# Fitting a nanobody to a Limosilactobacillus glycosyltransferase

The surface in question combines helices, strands and short loops of a glycosyltransferase from Limosilactobacillus, and it mixes charged side chains with aliphatic and aromatic ones. The binder is a nanobody of 123 residues.

Target sequence, possibly one domain of the enzyme: MKNKSYPPFSVLMSVYKNEKAQYLDASLKSIENQSIIPNEIVLVEDGPLTKDLYRVIDTHKNRFSENFKIVALNKNQGLGNALRIGTKYVSTNWIARMDTDDIAAPNRFELQLREIKKSTIGSYRRPSR

Starting nanobody: QVQLVESGGGLVQAGGSLRLSCAASESIFSIVLMGWFRQAPGPEREFVATIRSSDGSTYYRNSVKGRFTISRDNAKNTVYLQMNNMKPEDTAVYYCAANNNGYLSNAGDYAYWGQGTQVTVSS

Predicted structure:
């Protein structure tokens, strides 16, 4: 495979009890099948979830292992607060936000990373810090 | 003030079994996870196992999967750690901990801690 060097990045998601388990499963599968694989997935459980949602999460946690980080909240705090909390556990400089009912096109992250590289190169010229 | 109290530690020969218990002194309304960490000589408490309050889902450190089993008695606010086929590497002070928000295997996110119980595995 011919290499293109892209920065490490994290996928950040938040799920709450009203999400359908099949949507979450399809969304996570679409992330795992990307042309550029994320270094980690950070999934916030925004309050207690349904058993079916937990089953999906556990399945993908087992597949992605230590690169799948589960952040469990004791009550629903809303999407904005849940994502803000999840950001604390991101270990890369770049975050791809993804809704739990989104299906990402196979090259979505590749295209997004290309835009970041173009913006970084074209936007600023900085000496070493 | 909520207290977590461990019991069941002690000395065991390699290949043996121990069962740890952790009782909360009172109900903790906001607990999401209860579990176990351990500390051998060294600075860090190592994640061992945790159980989710809402549905009883369990998560384990890879090195203890298949040997250790965490369980919970919700009526007694008690968690148990059944430790089978123990190895000298399992020697540590074992701490019960409770997490009300945060990452399941990060000790810094656990708000409530027990005093610890020594587990020693001899060859």
């Amino acid at each position: 495979m011919k290499n293109k060097s892209y920065p490490p990045f994290s996928v950040l998601m938040s799920v709450y009890k009203n999400e359908k388990a099949q949507y979450l499963d399809a969304s996570l599968k679409s992330i795992e099948n990307q042309s550029i694989i994320p270094n980690e997935i950070v999934l916030v459980e925004d309050g207690p979830l349904t058993k079916d949602l937990y089953r999906v999460i556990d399945t993908h946690k087992n597949r992605f292992s230590e690169n799948f980080k589960i952040v469990a909240l004791n009550k629903n705090q809303g999407l904005g607060n849940a994502l803000r909390i999840g950001t604390k556990y991101v270990s890369t400089n770049w975050i791809a936000r993804m809704d739990t009912d989104d299906i990402a096109a196979p090259n979505r992250f590749e295209l997004q990373l290309r835009e970041i590289k173009k913006s970084t190169i074209g936007s600023y010229r900085r000496p070493s810090r | 003030q909520v207290q977590l109290v461990e019991s069941g530690g002690g000395l065991v020969q390699a290949g043996g079994s121990l069962r740890l218990s952790c009782a909360a002194s009172e109900s903790i309304f906001s607990i999401v996870l209860m579990g176990w960490f351990r500390q051998a000589p060294g600075p860090e408490r190592e994640f061992v196992a945790t159980i989710r309050s809402s549905d009883g889902s369990t998560y384990y450190r890879n090195s203890v999967k298949g040997r250790f089993t965490i369980s919970r008695d919700n009526a007694k606010n008690t968690v148990y750690l059944q430790m089978n086929n123990m190895k000298p590497e399992d020697t540590a002070v074992y701490y019960c901990a409770a997490n009300n928000n945060g990452y399941l295997s990060n000790a810094g996110d656990y708000a409530y801690w027990g005093q610890g119980t020594q587990v020693t595995v001899s060859s």

Every structure and outcome here comes from computation, not from measurement. Numbering runs sequentially along each chain, and residues belong to the nanobody unless marked as the target's. Each round modifies the baseline, the best design so far. The starting design has no reliably modelled position on the target, so its contacts are unknown.

## Round 1: S to L at position 53

This substitution replaces a small polar residue in CDR2 with a larger hydrophobic one. It yields a looser predicted binder, and the baseline stays. The variant also lacks a dependable pose, so no contact explains the decline.

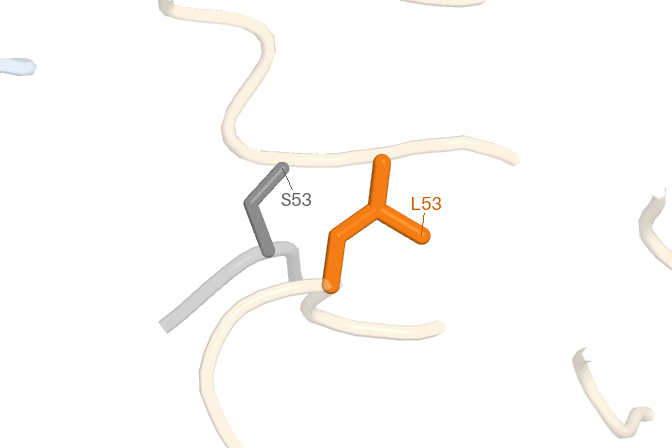
S to L at position 53, with no target residue near enough to draw; close-ups show old side chains in gray, new ones in orange and target residues in blue. Here and below, any dashes link polar atoms that lie close in one sampled model; a bond that most other predictions lack is treated as absent in the text.

## Round 2: R to G at position 52, Y to R at 59, N to S at 100 and 101

CDR2 loses a positive charge and an aromatic ring and gains a charge elsewhere, while two CDR3 side chains shrink. Relative to the baseline, this variant is predicted to bind worse, and it is set aside. Its placement is uncertain, and the four effects cannot be separated.

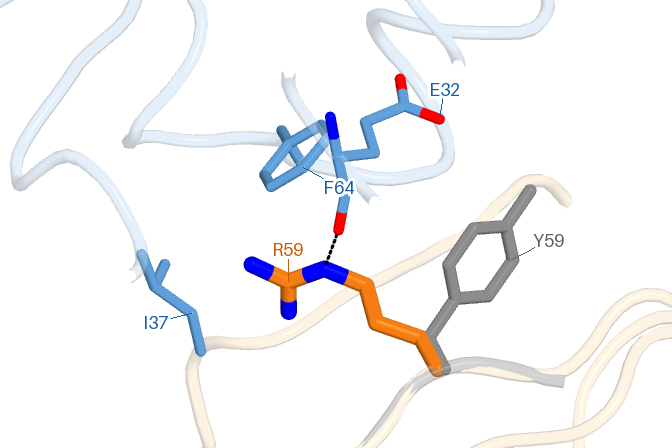
Y to R at position 59, with the old binder laid onto the new pose, near target E32, I37 and F64.

## Round 3: R to K at position 52, D to E at 109

These substitutions, in CDR2 and CDR3 respectively, preserve charge but alter shape and reach. Their predicted effect is to reduce binding, so neither is kept. Again there is no trustworthy pose to interpret.

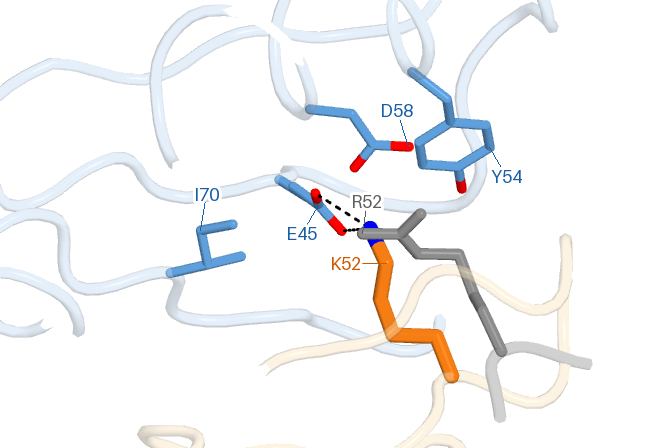
R to K at position 52, with target E45, Y54, D58 and I70.

## Round 4: D to E at position 55, N to I at 100

An acidic CDR2 side chain lengthens, and a polar CDR3 residue becomes hydrophobic. With both changes, the nanobody is predicted to bind better, and this becomes the baseline.

A defined pose now emerges. E55 rests against target Y54, while I100 grazes target A72 and N74. The extra methylene of E55 may help it reach the ring, although neither substitution is tested alone.

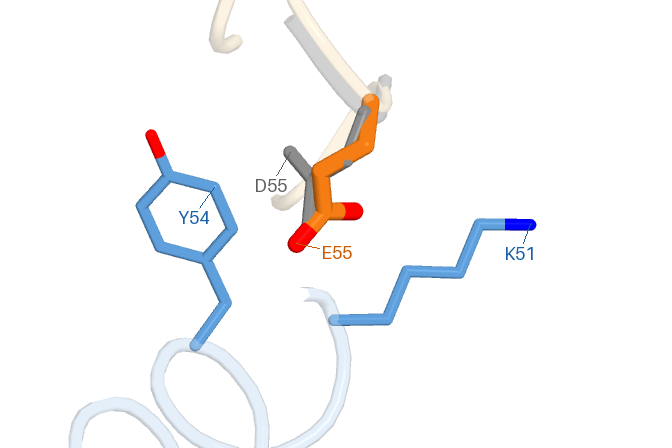
D to E at position 55, with target K51 and Y54.

## Round 5: Y to L at position 103, L to I at 104

In CDR3, Y103 lies against target K69 and Y89. L104 packs against target I70 and shares a backbone hydrogen bond with it. Replacing both yields a much tighter predicted binder, which is carried forward.

L103 keeps the old contacts and adds target V71, and I104 retains both interactions with target I70. Elsewhere, S57 loses a hydrogen bond to target D58. Isoleucine branches at its beta carbon and favors an extended backbone, which may suit pairing with the target's strand, but the gain belongs to the two substitutions together.

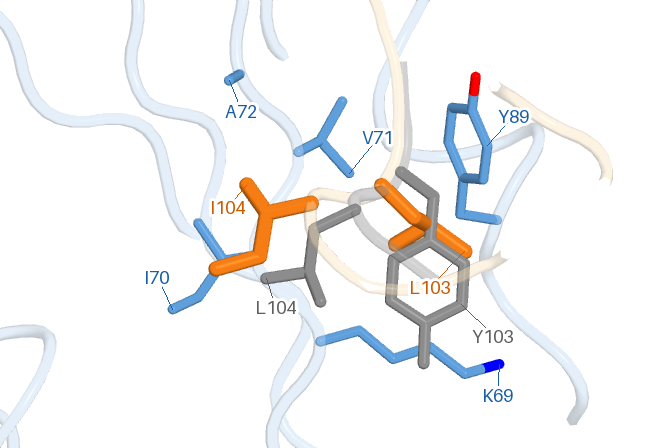
Y to L at position 103 and L to I at 104, with target K69, I70, V71, A72 and Y89.

## Round 6: N to V at position 101

N101 in CDR3 packs against target L73 and hydrogen-bonds to the backbone of target N74. Relative to the baseline, the valine variant is expected to bind far worse, and N101 stays.

The pose becomes unreliable. Valine's side chain cannot form hydrogen bonds, so the likely cause is the loss of a polar anchor for the loop.

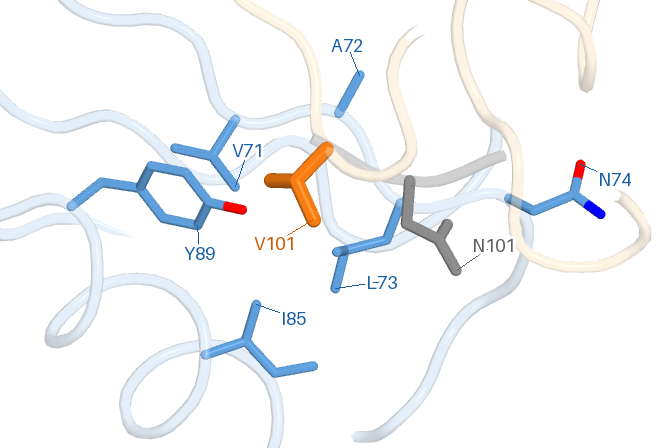
N to V at position 101, with target V71, A72, L73, N74, I85 and Y89.

## Round 7: F to S at position 29

F29 in CDR1 makes no lasting contact with the target. The substitution leaves predicted binding about as it was, and the baseline is unchanged. S29 makes no lasting contact either, which suggests that this position contributes little to the interface.

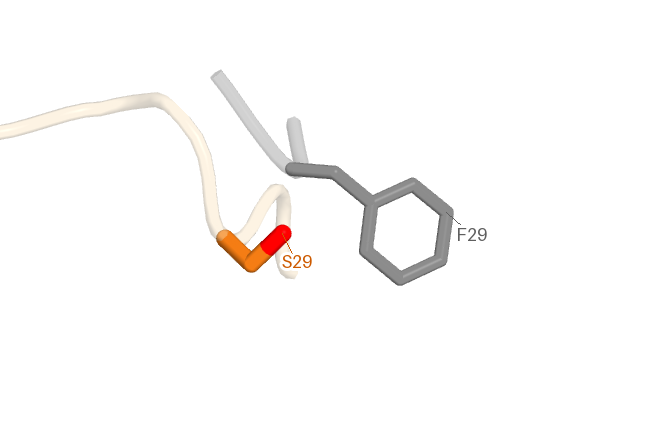
F to S at position 29, with no target residue close enough to draw.

## Round 8: I to V at position 104

I104 meets target I70 through both backbone and side chain. With valine here, the nanobody is expected to bind worse, so isoleucine remains.

V104 preserves both interactions, but S30 loses a backbone hydrogen bond to target N74, and D109 no longer packs against target Y89. Valine is also beta-branched, so branching alone seems insufficient. Isoleucine's extra carbon may help seat the loop.

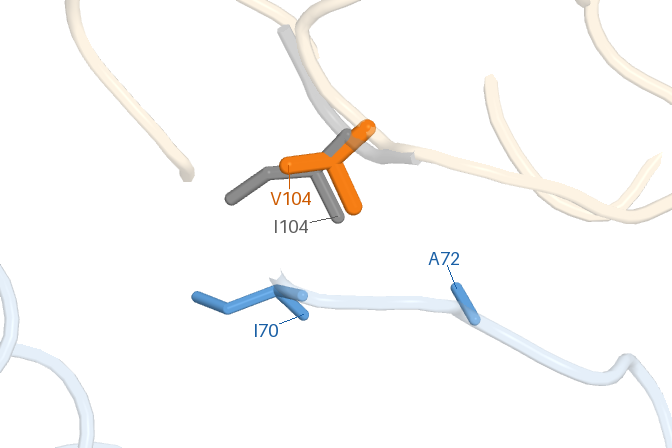
I to V at position 104, with target I70 and A72.

## Round 9: S to P at position 57, I to L at 100

S57 in CDR2 lies against target Y54, and I100 only brushes target N74. Substituting both yields a much looser predicted binder, which is discarded.

P57 and L100 make the same contacts as their predecessors, so contacts do not explain the drop. Proline may strain CDR2 by restricting its backbone, but position 100 could also contribute.

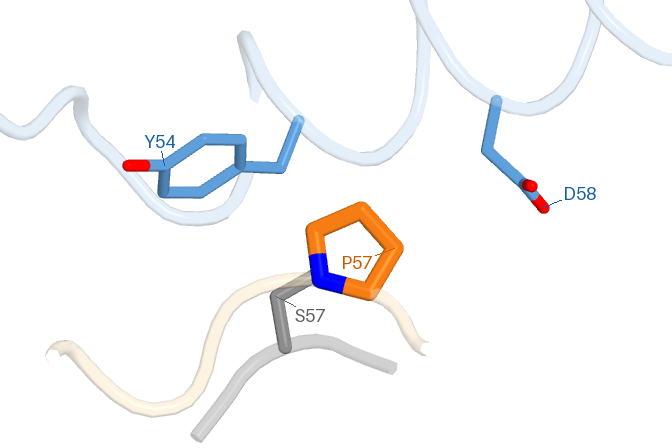
S to P at position 57, with target Y54 and D58.

## Round 10: L to F at position 33, S to I at 54, I to S at 100, S to T at 105

L33 in CDR1 grazes target A72, and S54 in CDR2 packs against target P48. In CDR3, I100 and S105 lightly touch target N74 and K61, respectively. Relative to the baseline, the combination is predicted to bind better, and all four substitutions are adopted.

F33 now packs against target A72, plausibly filling the space beside that small side chain. S100 skims target A72 and N74, while I54 and T105 have no persistent contacts. Framework residue N62 gains hydrogen bonds to target S65 and E66, whereas S30 loses its backbone bond to target N74 and V32 its packing against target A72. No single substitution can take the credit.

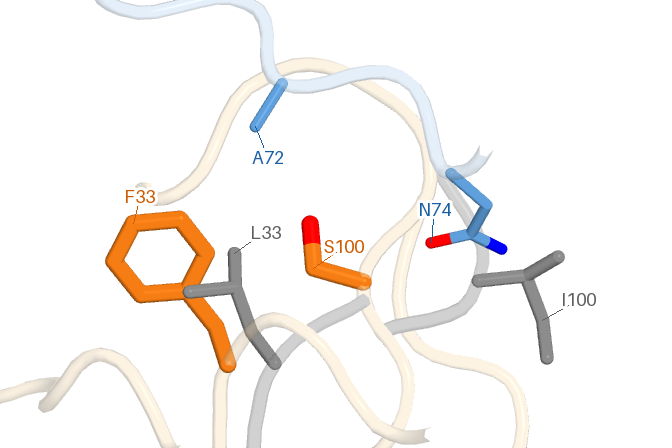
I to S at position 100 and L to F at 33, with target A72 and N74.

## Round 11: S to A at position 57, Y to L at 59

In CDR2, S57 now just reaches target D58, while Y59 packs against target K61 and I70. The predicted effect of replacing both is a large reduction in binding, and the baseline stands.

A57 rests on target Y54. L59 keeps target K61 but loses I70, and the nanobody's N62 loses its hydrogen bond to target E66. Leucine may be too short to bridge helix and strand as tyrosine does, though the missing serine hydroxyl could matter too.

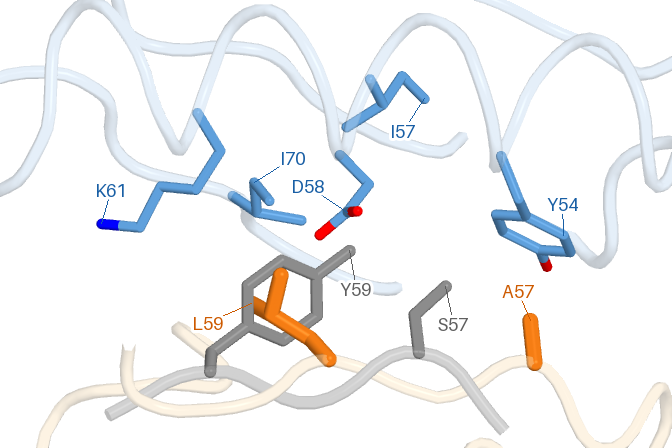
Y to L at position 59 and S to A at 57, with target Y54, I57, D58, K61 and I70.

## Round 12: V to L at position 32, I to T at 104

V32 in CDR1 packs against target N74, and I104 still pairs with target I70. With both replaced, the nanobody is predicted to bind far worse, so neither change is retained.

L32 only grazes target L73 and N74, while T104 keeps the backbone bond and packing with target I70. A smaller, more polar residue probably suits that hydrophobic neighbor poorly, in line with round 8, but looser packing at position 32 may share the blame.

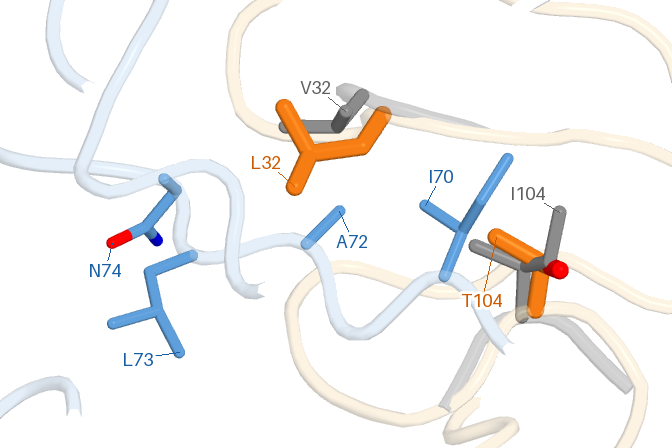
I to T at position 104 and V to L at 32, with target I70, A72, L73 and N74.

## Round 13: N to L at position 99

N99 in CDR3 makes only glancing contact with target N74. Leucine here yields a tighter predicted binder and gives a new baseline.

L99 has no persistent target contact, so the interface offers no direct explanation. It may instead support the conformation of CDR3.

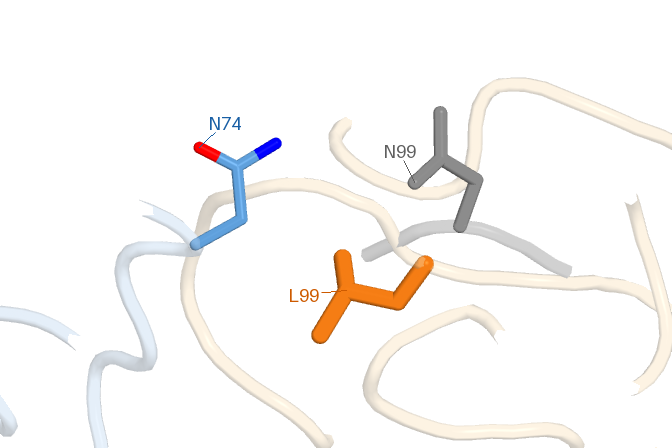
N to L at position 99, with target N74.

## Round 14: L to Y at position 103

L103 lies against target K69 and Y89, and this substitution restores the original residue. Relative to the baseline, the variant is expected to bind about the same, and leucine is kept.

Y103 touches the same two residues. S30 and S100 gain backbone hydrogen bonds to target N74, and V32 regains packing against target A72, without a clear net benefit. This tolerance hints that I104 drove the gain in round 5, although the surrounding sequence has since changed.

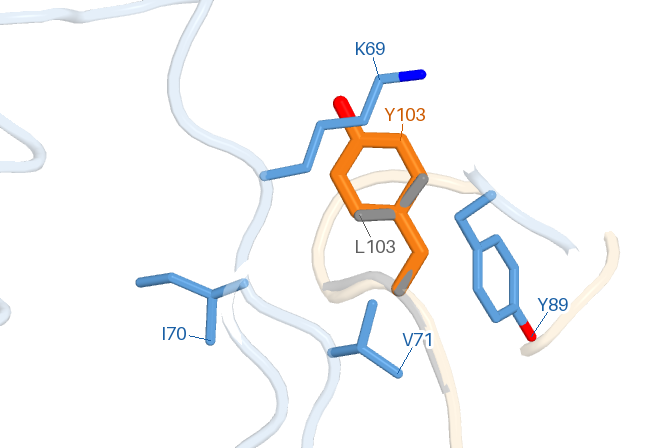
L to Y at position 103, with target K69, I70, V71 and Y89.

## Round 15: R to I at position 52, T to F at 58, G to D at 102, N to T at 106

R52 forms a salt bridge with target E45 and packs against target Y54, while G102 shares a backbone hydrogen bond with target A72. T58 and N106 lightly touch target D58 and Y89, respectively. The predicted effect of the four substitutions is to reduce binding sharply, and they are dropped.

No dependable pose remains. Isoleucine cannot form the salt bridge, and a charged side chain at position 102 may disrupt the close backbone pairing, but the causes cannot be separated.

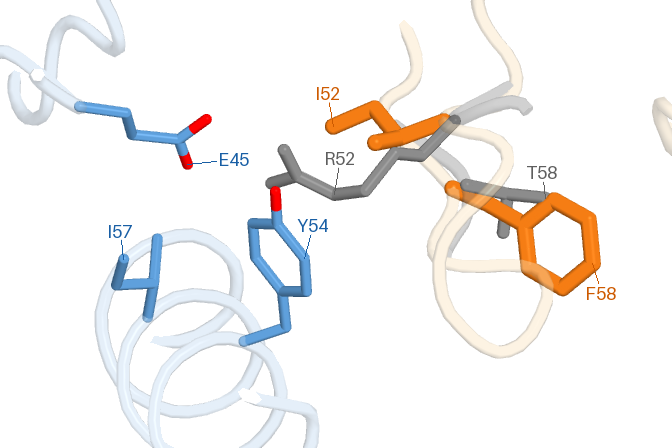
R to I at position 52 and T to F at 58, with the variant laid onto the earlier design's pose, near target E45, Y54 and I57.

## The resulting design

The best design comes from round 13. It has a confidently modelled interface and is predicted to bind far better than the start. It carries F33, I54, E55, L99, S100, L103, I104 and T105.

Final nanobody: QVQLVESGGGLVQAGGSLRLSCAASESIFSIVFMGWFRQAPGPEREFVATIRSIEGSTYYRNSVKGRFTISRDNAKNTVYLQMNNMKPEDTAVYYCAALSNGLITNAGDYAYWGQGTQVTVSS

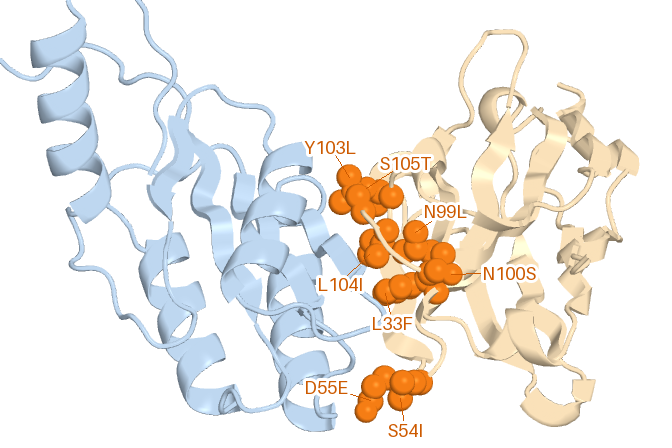
The final complex, with the target in pale blue, the binder in pale orange and side chains that differ from the start as orange spheres.

## What this target wants from a binder

The predictions favor a CDR3 that pairs with the target's strand, with G102 and I104 making backbone hydrogen bonds to target A72 and I70. Position 104 does best with the bulk and branching of isoleucine, and position 101 with an asparagine that can bond to the backbone of target N74. Position 103 accepts leucine or tyrosine against target K69 and Y89, and D109 adds a hydrogen bond to that same target tyrosine. Leucine is preferred to asparagine at position 99, despite lying off the interface.

Around this core, the best model places a positive R52 against target E45, E55 against target Y54, and an aromatic Y59 across target D58, K61 and I70, with a hydrogen bond to D58. V32 and F33 cover target N74 and A72, and a polar N62 meets target S65 and E66. These preferences are less certain because none is tested alone.

The predictions argue most directly against valine at position 101 or 104. Combinations that put threonine at 104, replace S57 or Y59, or alter R52 or G102 also fare poorly in the models.